# Substitutions in a minibinder against acyl carrier protein

A serine, set between an aspartate and a leucine at the start of a helix, marks the binding site on this target, a bacterial acyl carrier protein. In such proteins, that serine normally bears the phosphopantetheine arm that holds growing acyl chains.

Target sequence: MTRDEIIAGVNEILIEGFEVEPGVLKPEADLREDLELDSLDAVDLVVALEKKFKFRIQEPDARAMKKLGDIYDYIEKRPGGRKEEKSE

Starting binder, 92 residues: SPEEEELERVLEELLEAVRKIVEAGEYDAERLRKLWEQILELDFELAKRLERYFRLLIKDFPGLSDEEVREIYESIKRVIREFREEEEEAAQ

Every structure and every change in binding described here came from computation, not measurement.

The serine, target Ser39, led into a helix displaying hydrophobic Leu40, Val43 and Val47, bordered by acidic Asp38, Asp41, Asp44 and Glu50. Beyond a loop lay target Glu59 and Ala62. The binder faced this surface with its second and third helices. Each step altered the parent, meaning the best design so far, and was compared with it.

## Step 1: leucine 40 to lysine, phenylalanine 44 to alanine

Binder Leu40, on helix 2, touched target Val43 and had a backbone hydrogen bond with target Arg63. Binder Phe44, on helix 3, rested against target Glu59 and Ala62.

With lysine and alanine in their places, interaction was predicted to be strongly disfavoured, and the parent stayed. No reliable pose emerged. Losing two hydrophobic side chains probably undermined the packing, though their shares could not be separated.

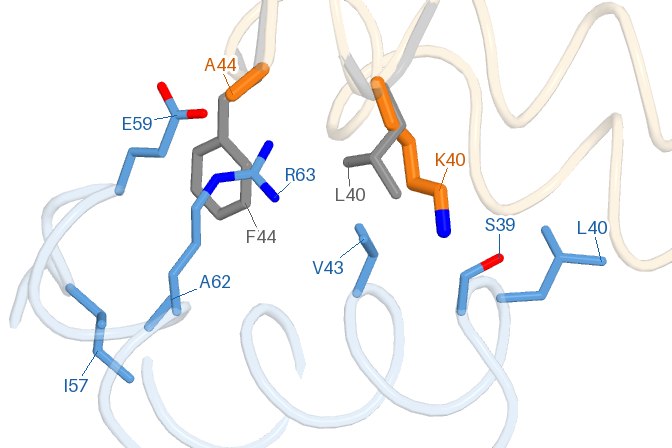
Leucine 40 to lysine and phenylalanine 44 to alanine, overlaid on the parent's pose, with old side chains gray, new ones orange and target residues, including Val43, Glu59 and Ala62, blue. In every panel, a dashed line is a polar contact in that particular model; some don't hold up in repeat predictions, and the text doesn't count them.

## Step 2: glutamate 41 to arginine, lysine 59 to alanine

Binder Glu41, on helix 2, only grazed target Arg63, whereas Lys59, on helix 3, formed salt bridges with target Asp38 and Asp41.

The computed change in binding was a decrease, so neither substitution was kept. Arg41 remained peripheral, Ala59 made no lasting contact, and binder Ile58 lost its packing against target Leu40. The missing salt bridges were the likelier cause.

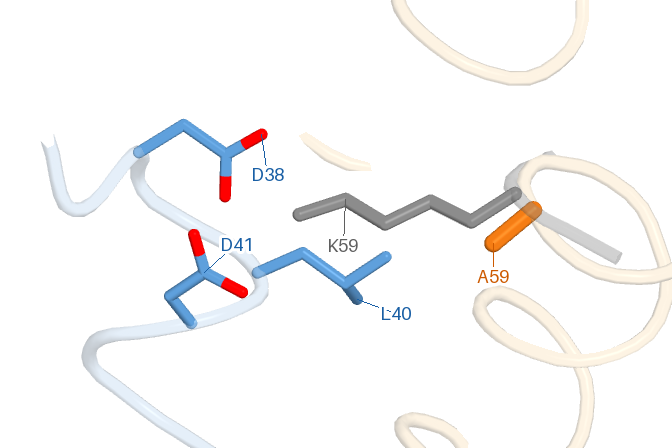
Lysine 59 to alanine, near target Asp38, Leu40 and Asp41.

## Step 3: glutamate 51 to phenylalanine

Binder Glu51, on helix 3, lay against target Val43 and Asp44, bringing two negative charges together.

Phenylalanine's predicted effect on affinity was beneficial, and this variant became the parent. The ring kept both contacts and reached target Val47. Removing the repulsion and covering hydrophobic surface apparently outweighed losses elsewhere: binder Lys48 left target Val43, while binder Arg55 and Lys59 lost contacts with target Leu40.

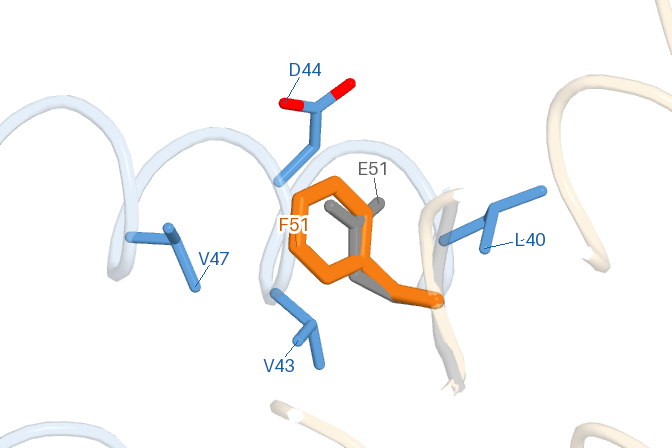
Glutamate 51 to phenylalanine, beside target Val43, Asp44 and Val47.

## Step 4: phenylalanine 44 to methionine

The binder's Phe44 ring, lying on target Glu59 and Ala62, gave way to a flexible chain.

Methionine was expected to leave the binder holding less tightly, and was dropped. Met44 retained both contacts and added target Arg63, with which binder Leu40 regained its backbone hydrogen bond. The contacts did not explain the decline; perhaps a rigid, flat ring fitted better.

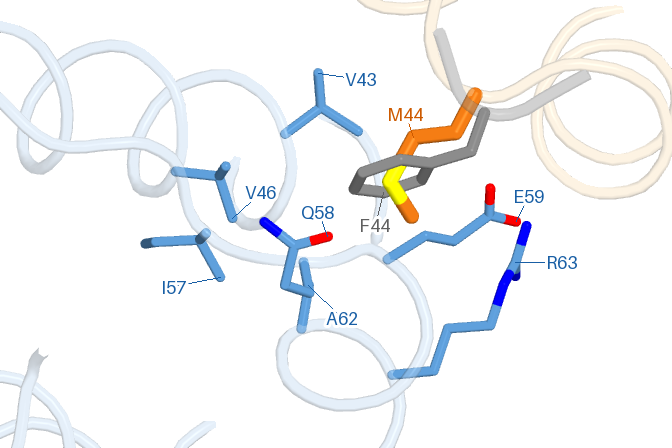
Phenylalanine 44 to methionine, with target Glu59, Ala62 and Arg63.

## Step 5: isoleucine 58 to methionine

In this parent, binder Ile58, on helix 3, only brushed target Leu40.

With methionine in place, the binder roughly matched the parent in predicted binding, so isoleucine stayed. Met58 did settle against that leucine, but the cost of ordering a flexible side chain may have cancelled the gain.

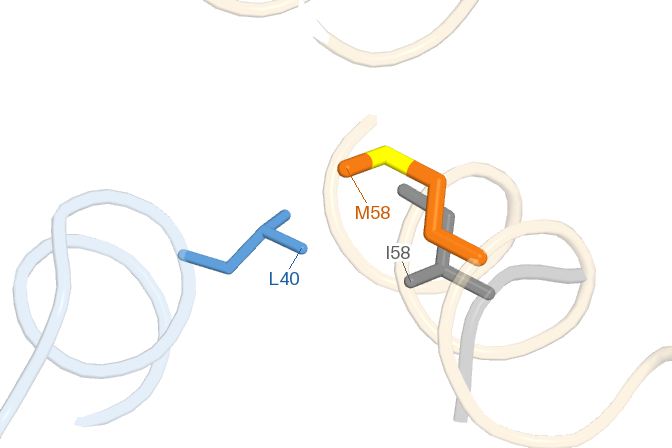
Isoleucine 58 to methionine, next to target Leu40.

## Step 6: lysine 48 to aspartate

Binder Lys48, on helix 3, lay along target Val47 and formed a salt bridge with target Glu50, close to the target's positive Arg56.

With aspartate there, modelled binding was far weaker than the parent's, and the variant was discarded. It had no dependable pose. A short, negative side chain would probably forfeit the packing and repel target Glu50.

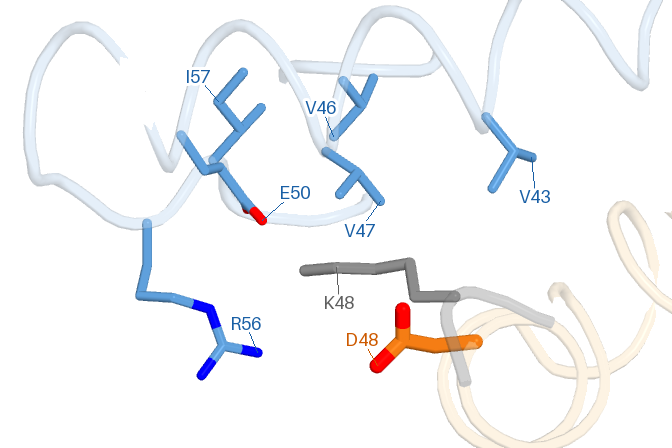
Lysine 48 to aspartate, with target Val47, Glu50 and Arg56.

## Step 7: lysine 48 to aspartate, phenylalanine 54 to methionine

Binder Lys48, the partner of target Val47 and Glu50, was replaced together with Phe54, a helix 3 residue that scarcely reached target Leu40.

Interaction was predicted to be heavily disfavoured, leaving the parent unchanged. Again the binder could not be placed with confidence. The charge reversal had been enough alone, and methionine evidently offered no rescue.

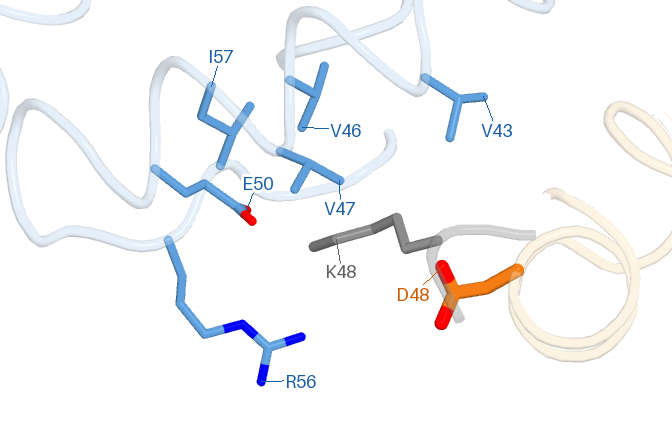
Lysine 48 to aspartate in the double variant, near target Val47 and Glu50.

## Step 8: phenylalanine 51 to valine, arginine 55 to lysine

Binder Phe51 covered target Val43, Asp44 and Val47. One helical turn along, Arg55 formed a salt bridge with target Asp44.

The computed change in binding was an increase, and both substitutions entered the parent. Val51 touched target Leu40, Val43 and Asp44. Lys55 paired with target Asp41 and Asp44 and leaned on the latter, while binder Lys48 gained packing against target Glu50. The smaller side chains may have let the helix seat better, but neither could be credited alone.

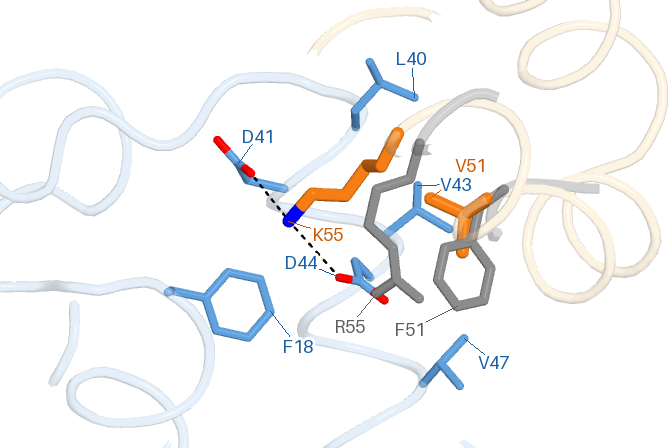
Phenylalanine 51 to valine and arginine 55 to lysine, facing target Leu40, Asp41, Val43 and Asp44.

## Step 9: glutamate 3 to arginine, phenylalanine 54 to leucine

Binder Glu3, on helix 1, had no persistent target contact, and binder Phe54 merely skimmed target Leu40.

Essentially no effect on affinity was expected, and the parent was retained. Arg3 found no partner and Leu54 stayed marginal, suggesting that both lay too far out to matter.

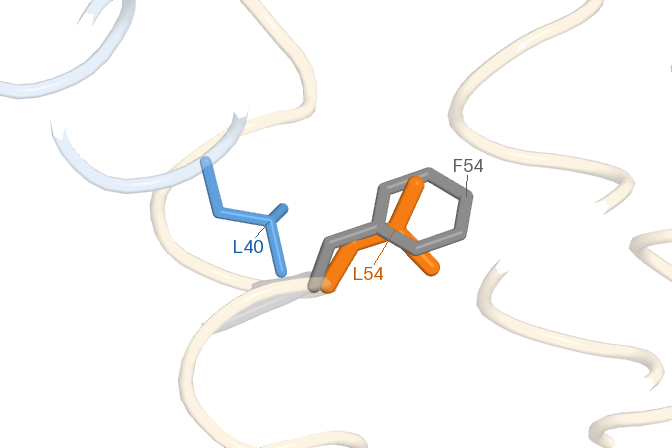
Phenylalanine 54 to leucine, near target Leu40.

## Step 10: tryptophan 36 to histidine, lysine 48 to arginine

Binder Trp36, on helix 2, hydrogen-bonded to target Ser39 and covered target Ser39, Leu40 and Val43. Binder Lys48, besides engaging target Val47 and Glu50, now hydrogen-bonded to the backbone of target Ile57.

With both substitutions, the binder was predicted to underperform the parent by a wide margin, and was set aside. His36 kept the packing partners but hydrogen-bonded to the target's Leu40 backbone instead of Ser39. Arg48 kept the salt bridge, lost the backbone bond and pressed against positively charged target Arg56. Binder Val51 also lost target Leu40. The smaller ring, the crowded charges or both could have been responsible.

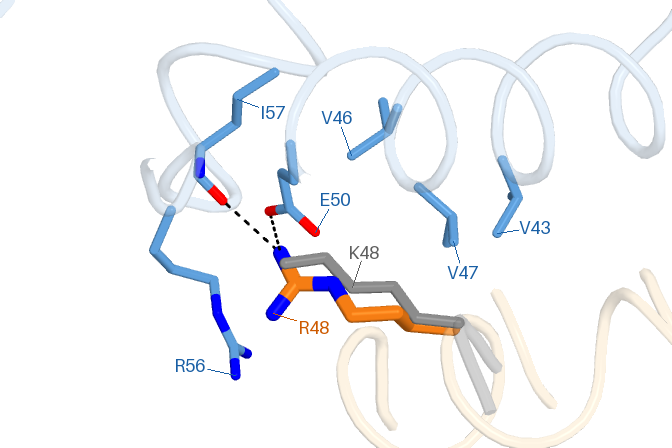
Lysine 48 to arginine, among target Val47, Glu50, Arg56 and Ile57.

## Step 11: phenylalanine 44 to leucine, lysine 59 to arginine

Binder Phe44 spanned target Glu59 and Ala62, and binder Lys59 paired with target Asp38 and Asp41.

With leucine and arginine in place, modelled binding was weaker, so the parent stood. Arg59 preserved both salt bridges, but Leu44 missed target Ala62. Binder Lys48 traded its Glu50 packing and Ile57 bond on the target for contact with Val43, and binder Leu40 regained its bond to target Arg63. Loss of the ring seemed the likelier cause.

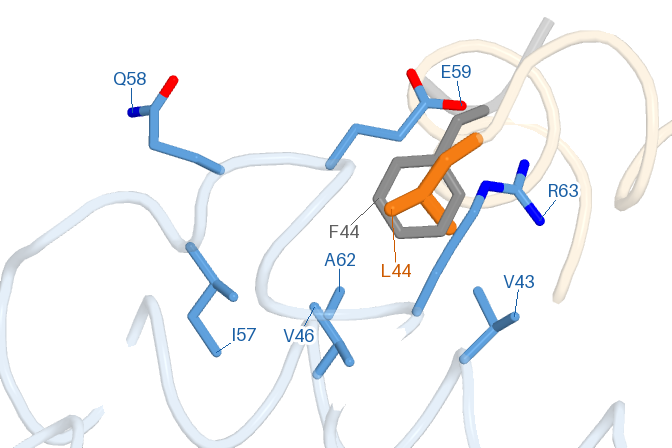
Phenylalanine 44 to leucine, with target Ile57, Glu59 and Ala62.

## Step 12: lysine 55 to valine

Binder Lys55 formed salt bridges with target Asp41 and Asp44 and lay against the latter.

With valine, interaction was predicted to be about unaffected, and lysine was kept. Val55 touched target Leu40 and Asp44, binder Arg52 reached target Asp44, and binder Val51 lost target Leu40. New packing may have offset the salt bridges, which often contribute little when exposed to water.

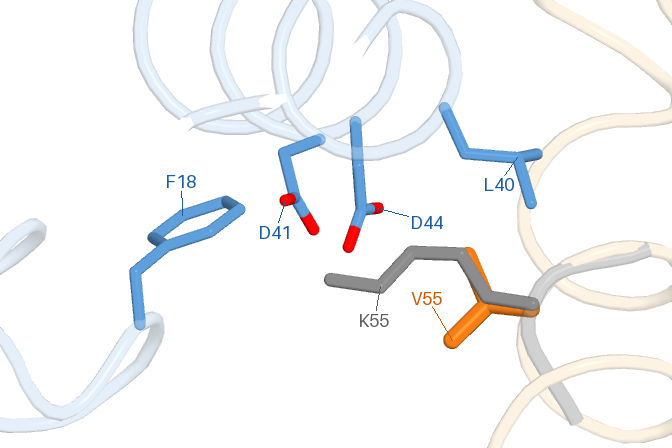
Lysine 55 to valine, beside target Leu40, Asp41 and Asp44.

## Step 13: phenylalanine 44 to leucine

Binder Phe44, resting on target Glu59 and Ala62, now became leucine with no accompanying substitution.

Computed binding decreased, and phenylalanine stayed. Leu44 again fell short of target Ala62, and binder Lys48 lost its packing on target Glu50. Leucine alone could therefore account for step 11, suggesting that this position needed the ring's shape as well as its hydrophobicity.

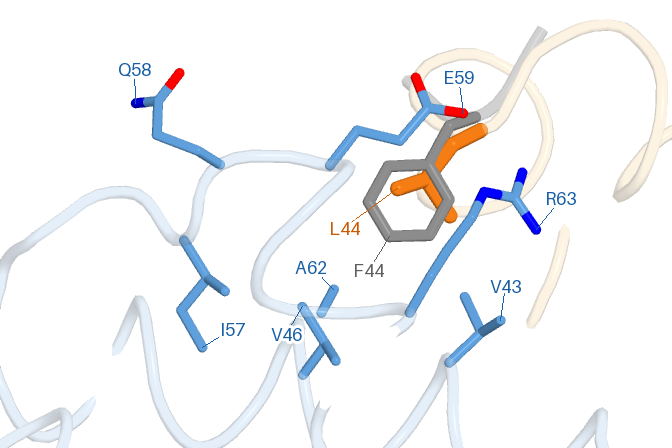
Phenylalanine 44 to leucine alone, near target Glu59 and Ala62.

## Step 14: phenylalanine 54 to leucine, glutamate 87 to alanine

Binder Phe54 made only glancing contact with target Leu40, and Glu87, on the binder's fourth helix, had no steady partner on the target.

The predicted effect on affinity was negligible, and neither was carried forward. Leu54 and Ala87 were as uninvolved as their predecessors, which probably explained the result.

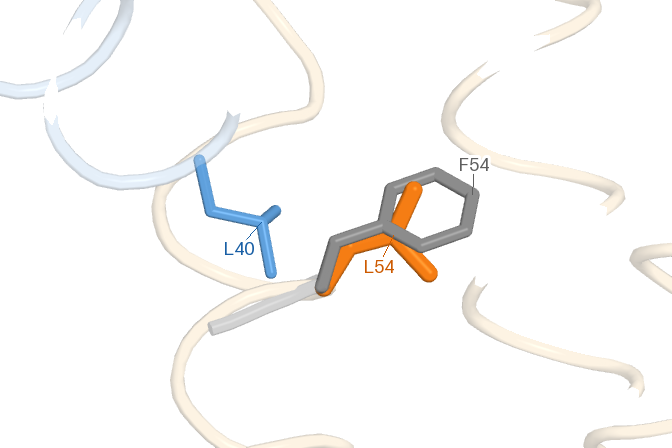
Phenylalanine 54 to leucine, alongside target Leu40.

## Step 15: glutamate 37 to arginine

Binder Glu37, on helix 2, hydrogen-bonded to target Ser39.

Arginine was expected to leave the binder holding about as tightly, and the parent remained. Arg37 made no stable contact, so the lost bond was apparently dispensable, perhaps because binder Trp36 also engaged that serine.

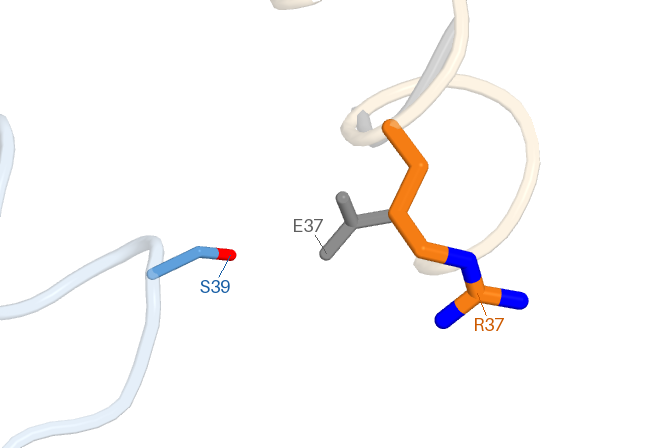
Glutamate 37 to arginine, near target Ser39.

## Step 16: tryptophan 36 to tyrosine, lysine 48 to phenylalanine

Binder Trp36 covered target Ser39, Leu40 and Val43, while binder Lys48 held target Val47, Glu50 and the Ile57 backbone.

With both replaced, the binder fell far below the parent in predicted binding and was dropped. Tyr36 kept target Leu40 and Val43 but lost the serine. Phe48 lay on target Val43, Val46 and Val47 without polar bonds, and binder Val51 lost target Leu40. Extra hydrophobic contact seemingly could not replace the polar interactions, although the blame could not be divided.

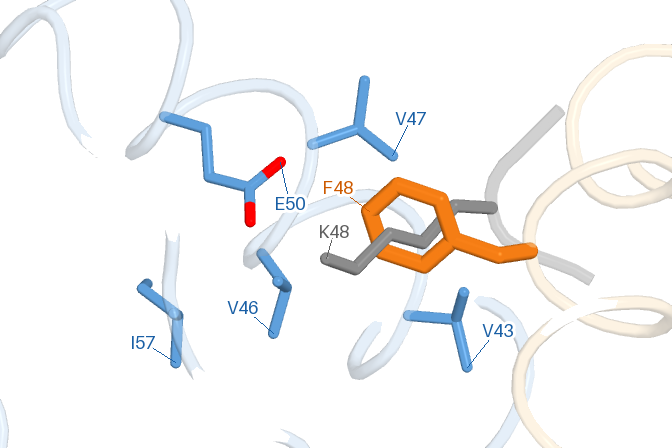
Lysine 48 to phenylalanine, with target Val43, Val46, Val47 and Glu50.

## Step 17: tryptophan 36 to threonine, phenylalanine 44 to lysine

Two binder rings were exchanged for polar side chains: Trp36, over target Ser39, Leu40 and Val43, and Phe44, over target Glu59 and Ala62.

Modelled binding was much weaker than for the parent, which was retained. Thr36 had no lasting contact, while Lys44 formed a salt bridge with target Glu59 but lost Ala62. Binder Lys48 lost its packing on target Glu50 and its backbone bond, though binder Phe54 gained target Leu40. The new contacts were presumably poor compensation for both rings.

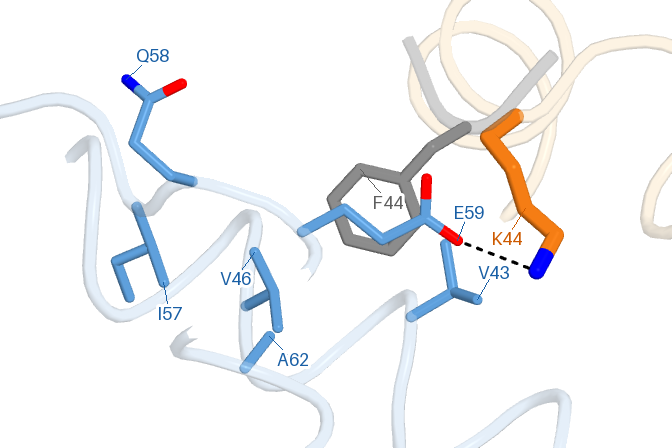
Phenylalanine 44 to lysine in the double variant, beside target Glu59 and Ala62.

## Step 18: phenylalanine 44 to lysine

Here only binder Phe44, the partner of target Glu59 and Ala62, was changed.

Interaction was predicted to be strongly disfavoured, and lysine was not adopted. Lys44 touched target Glu59 without a salt bridge. Binder Trp36 lost packing on target Ser39, and binder Lys48 lost the same contacts as in step 17. The ring therefore appeared to help seat other interface residues too.

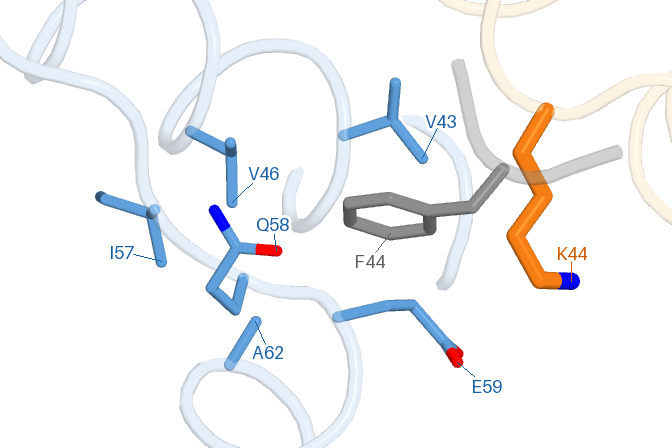
Phenylalanine 44 to lysine alone, with target Ile57, Glu59 and Ala62.

## The final design: glutamate 51 to valine, arginine 55 to lysine

The best design overall came from step 8: SPEEEELERVLEELLEAVRKIVEAGEYDAERLRKLWEQILELDFELAKRLVRYFKLLIKDFPGLSDEEVREIYESIKRVIREFREEEEEAAQ

It was predicted to bind far better than the starting design, with a confidently modelled interface. Both differences lay on helix 3, where position 51 had reached valine by way of phenylalanine.

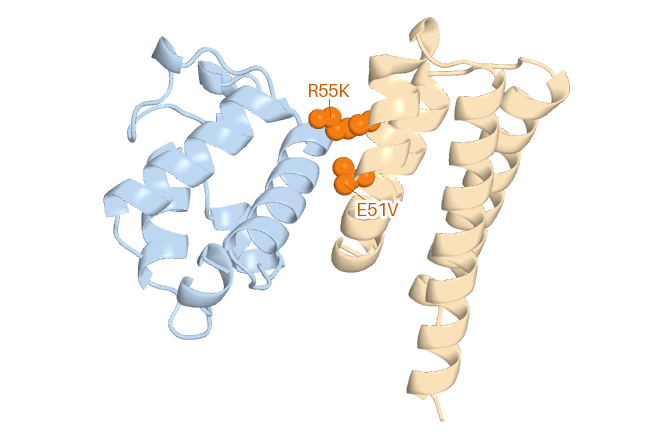
The final complex, with the target pale blue, the binder pale orange and the substituted Val51 and Lys55 side chains as orange spheres.

## What this target wants from a binder

The predictions favoured hydrophobic cover for target Leu40, Val43 and Val47, edged by positive charges facing the target's acids. The clearest preferences were at binder positions 44 and 48. Phenylalanine at 44, lying across target Glu59 and Ala62, beat methionine, leucine and especially lysine. Lysine at 48 joined packing on target Val47 to bonds with target Glu50 and the Ile57 backbone, and aspartate there was strongly disfavoured. Tryptophan at binder position 36 also appeared preferred, though it was only ever replaced alongside another important residue.

At binder position 51, the predictions favoured a hydrophobic side chain over an acid facing target Asp44, with valine best when accompanied by Lys55. Position 55 also tolerated valine, while position 59 probably benefited from a positive charge near target Asp38 and Asp41. Binder positions 3, 37, 54, 58 and 87 were indifferent to the substitutions tried. Above all, the predictions argued against placing acids at 48 or 51 and against giving up the rings of Phe44 and, less certainly, Trp36.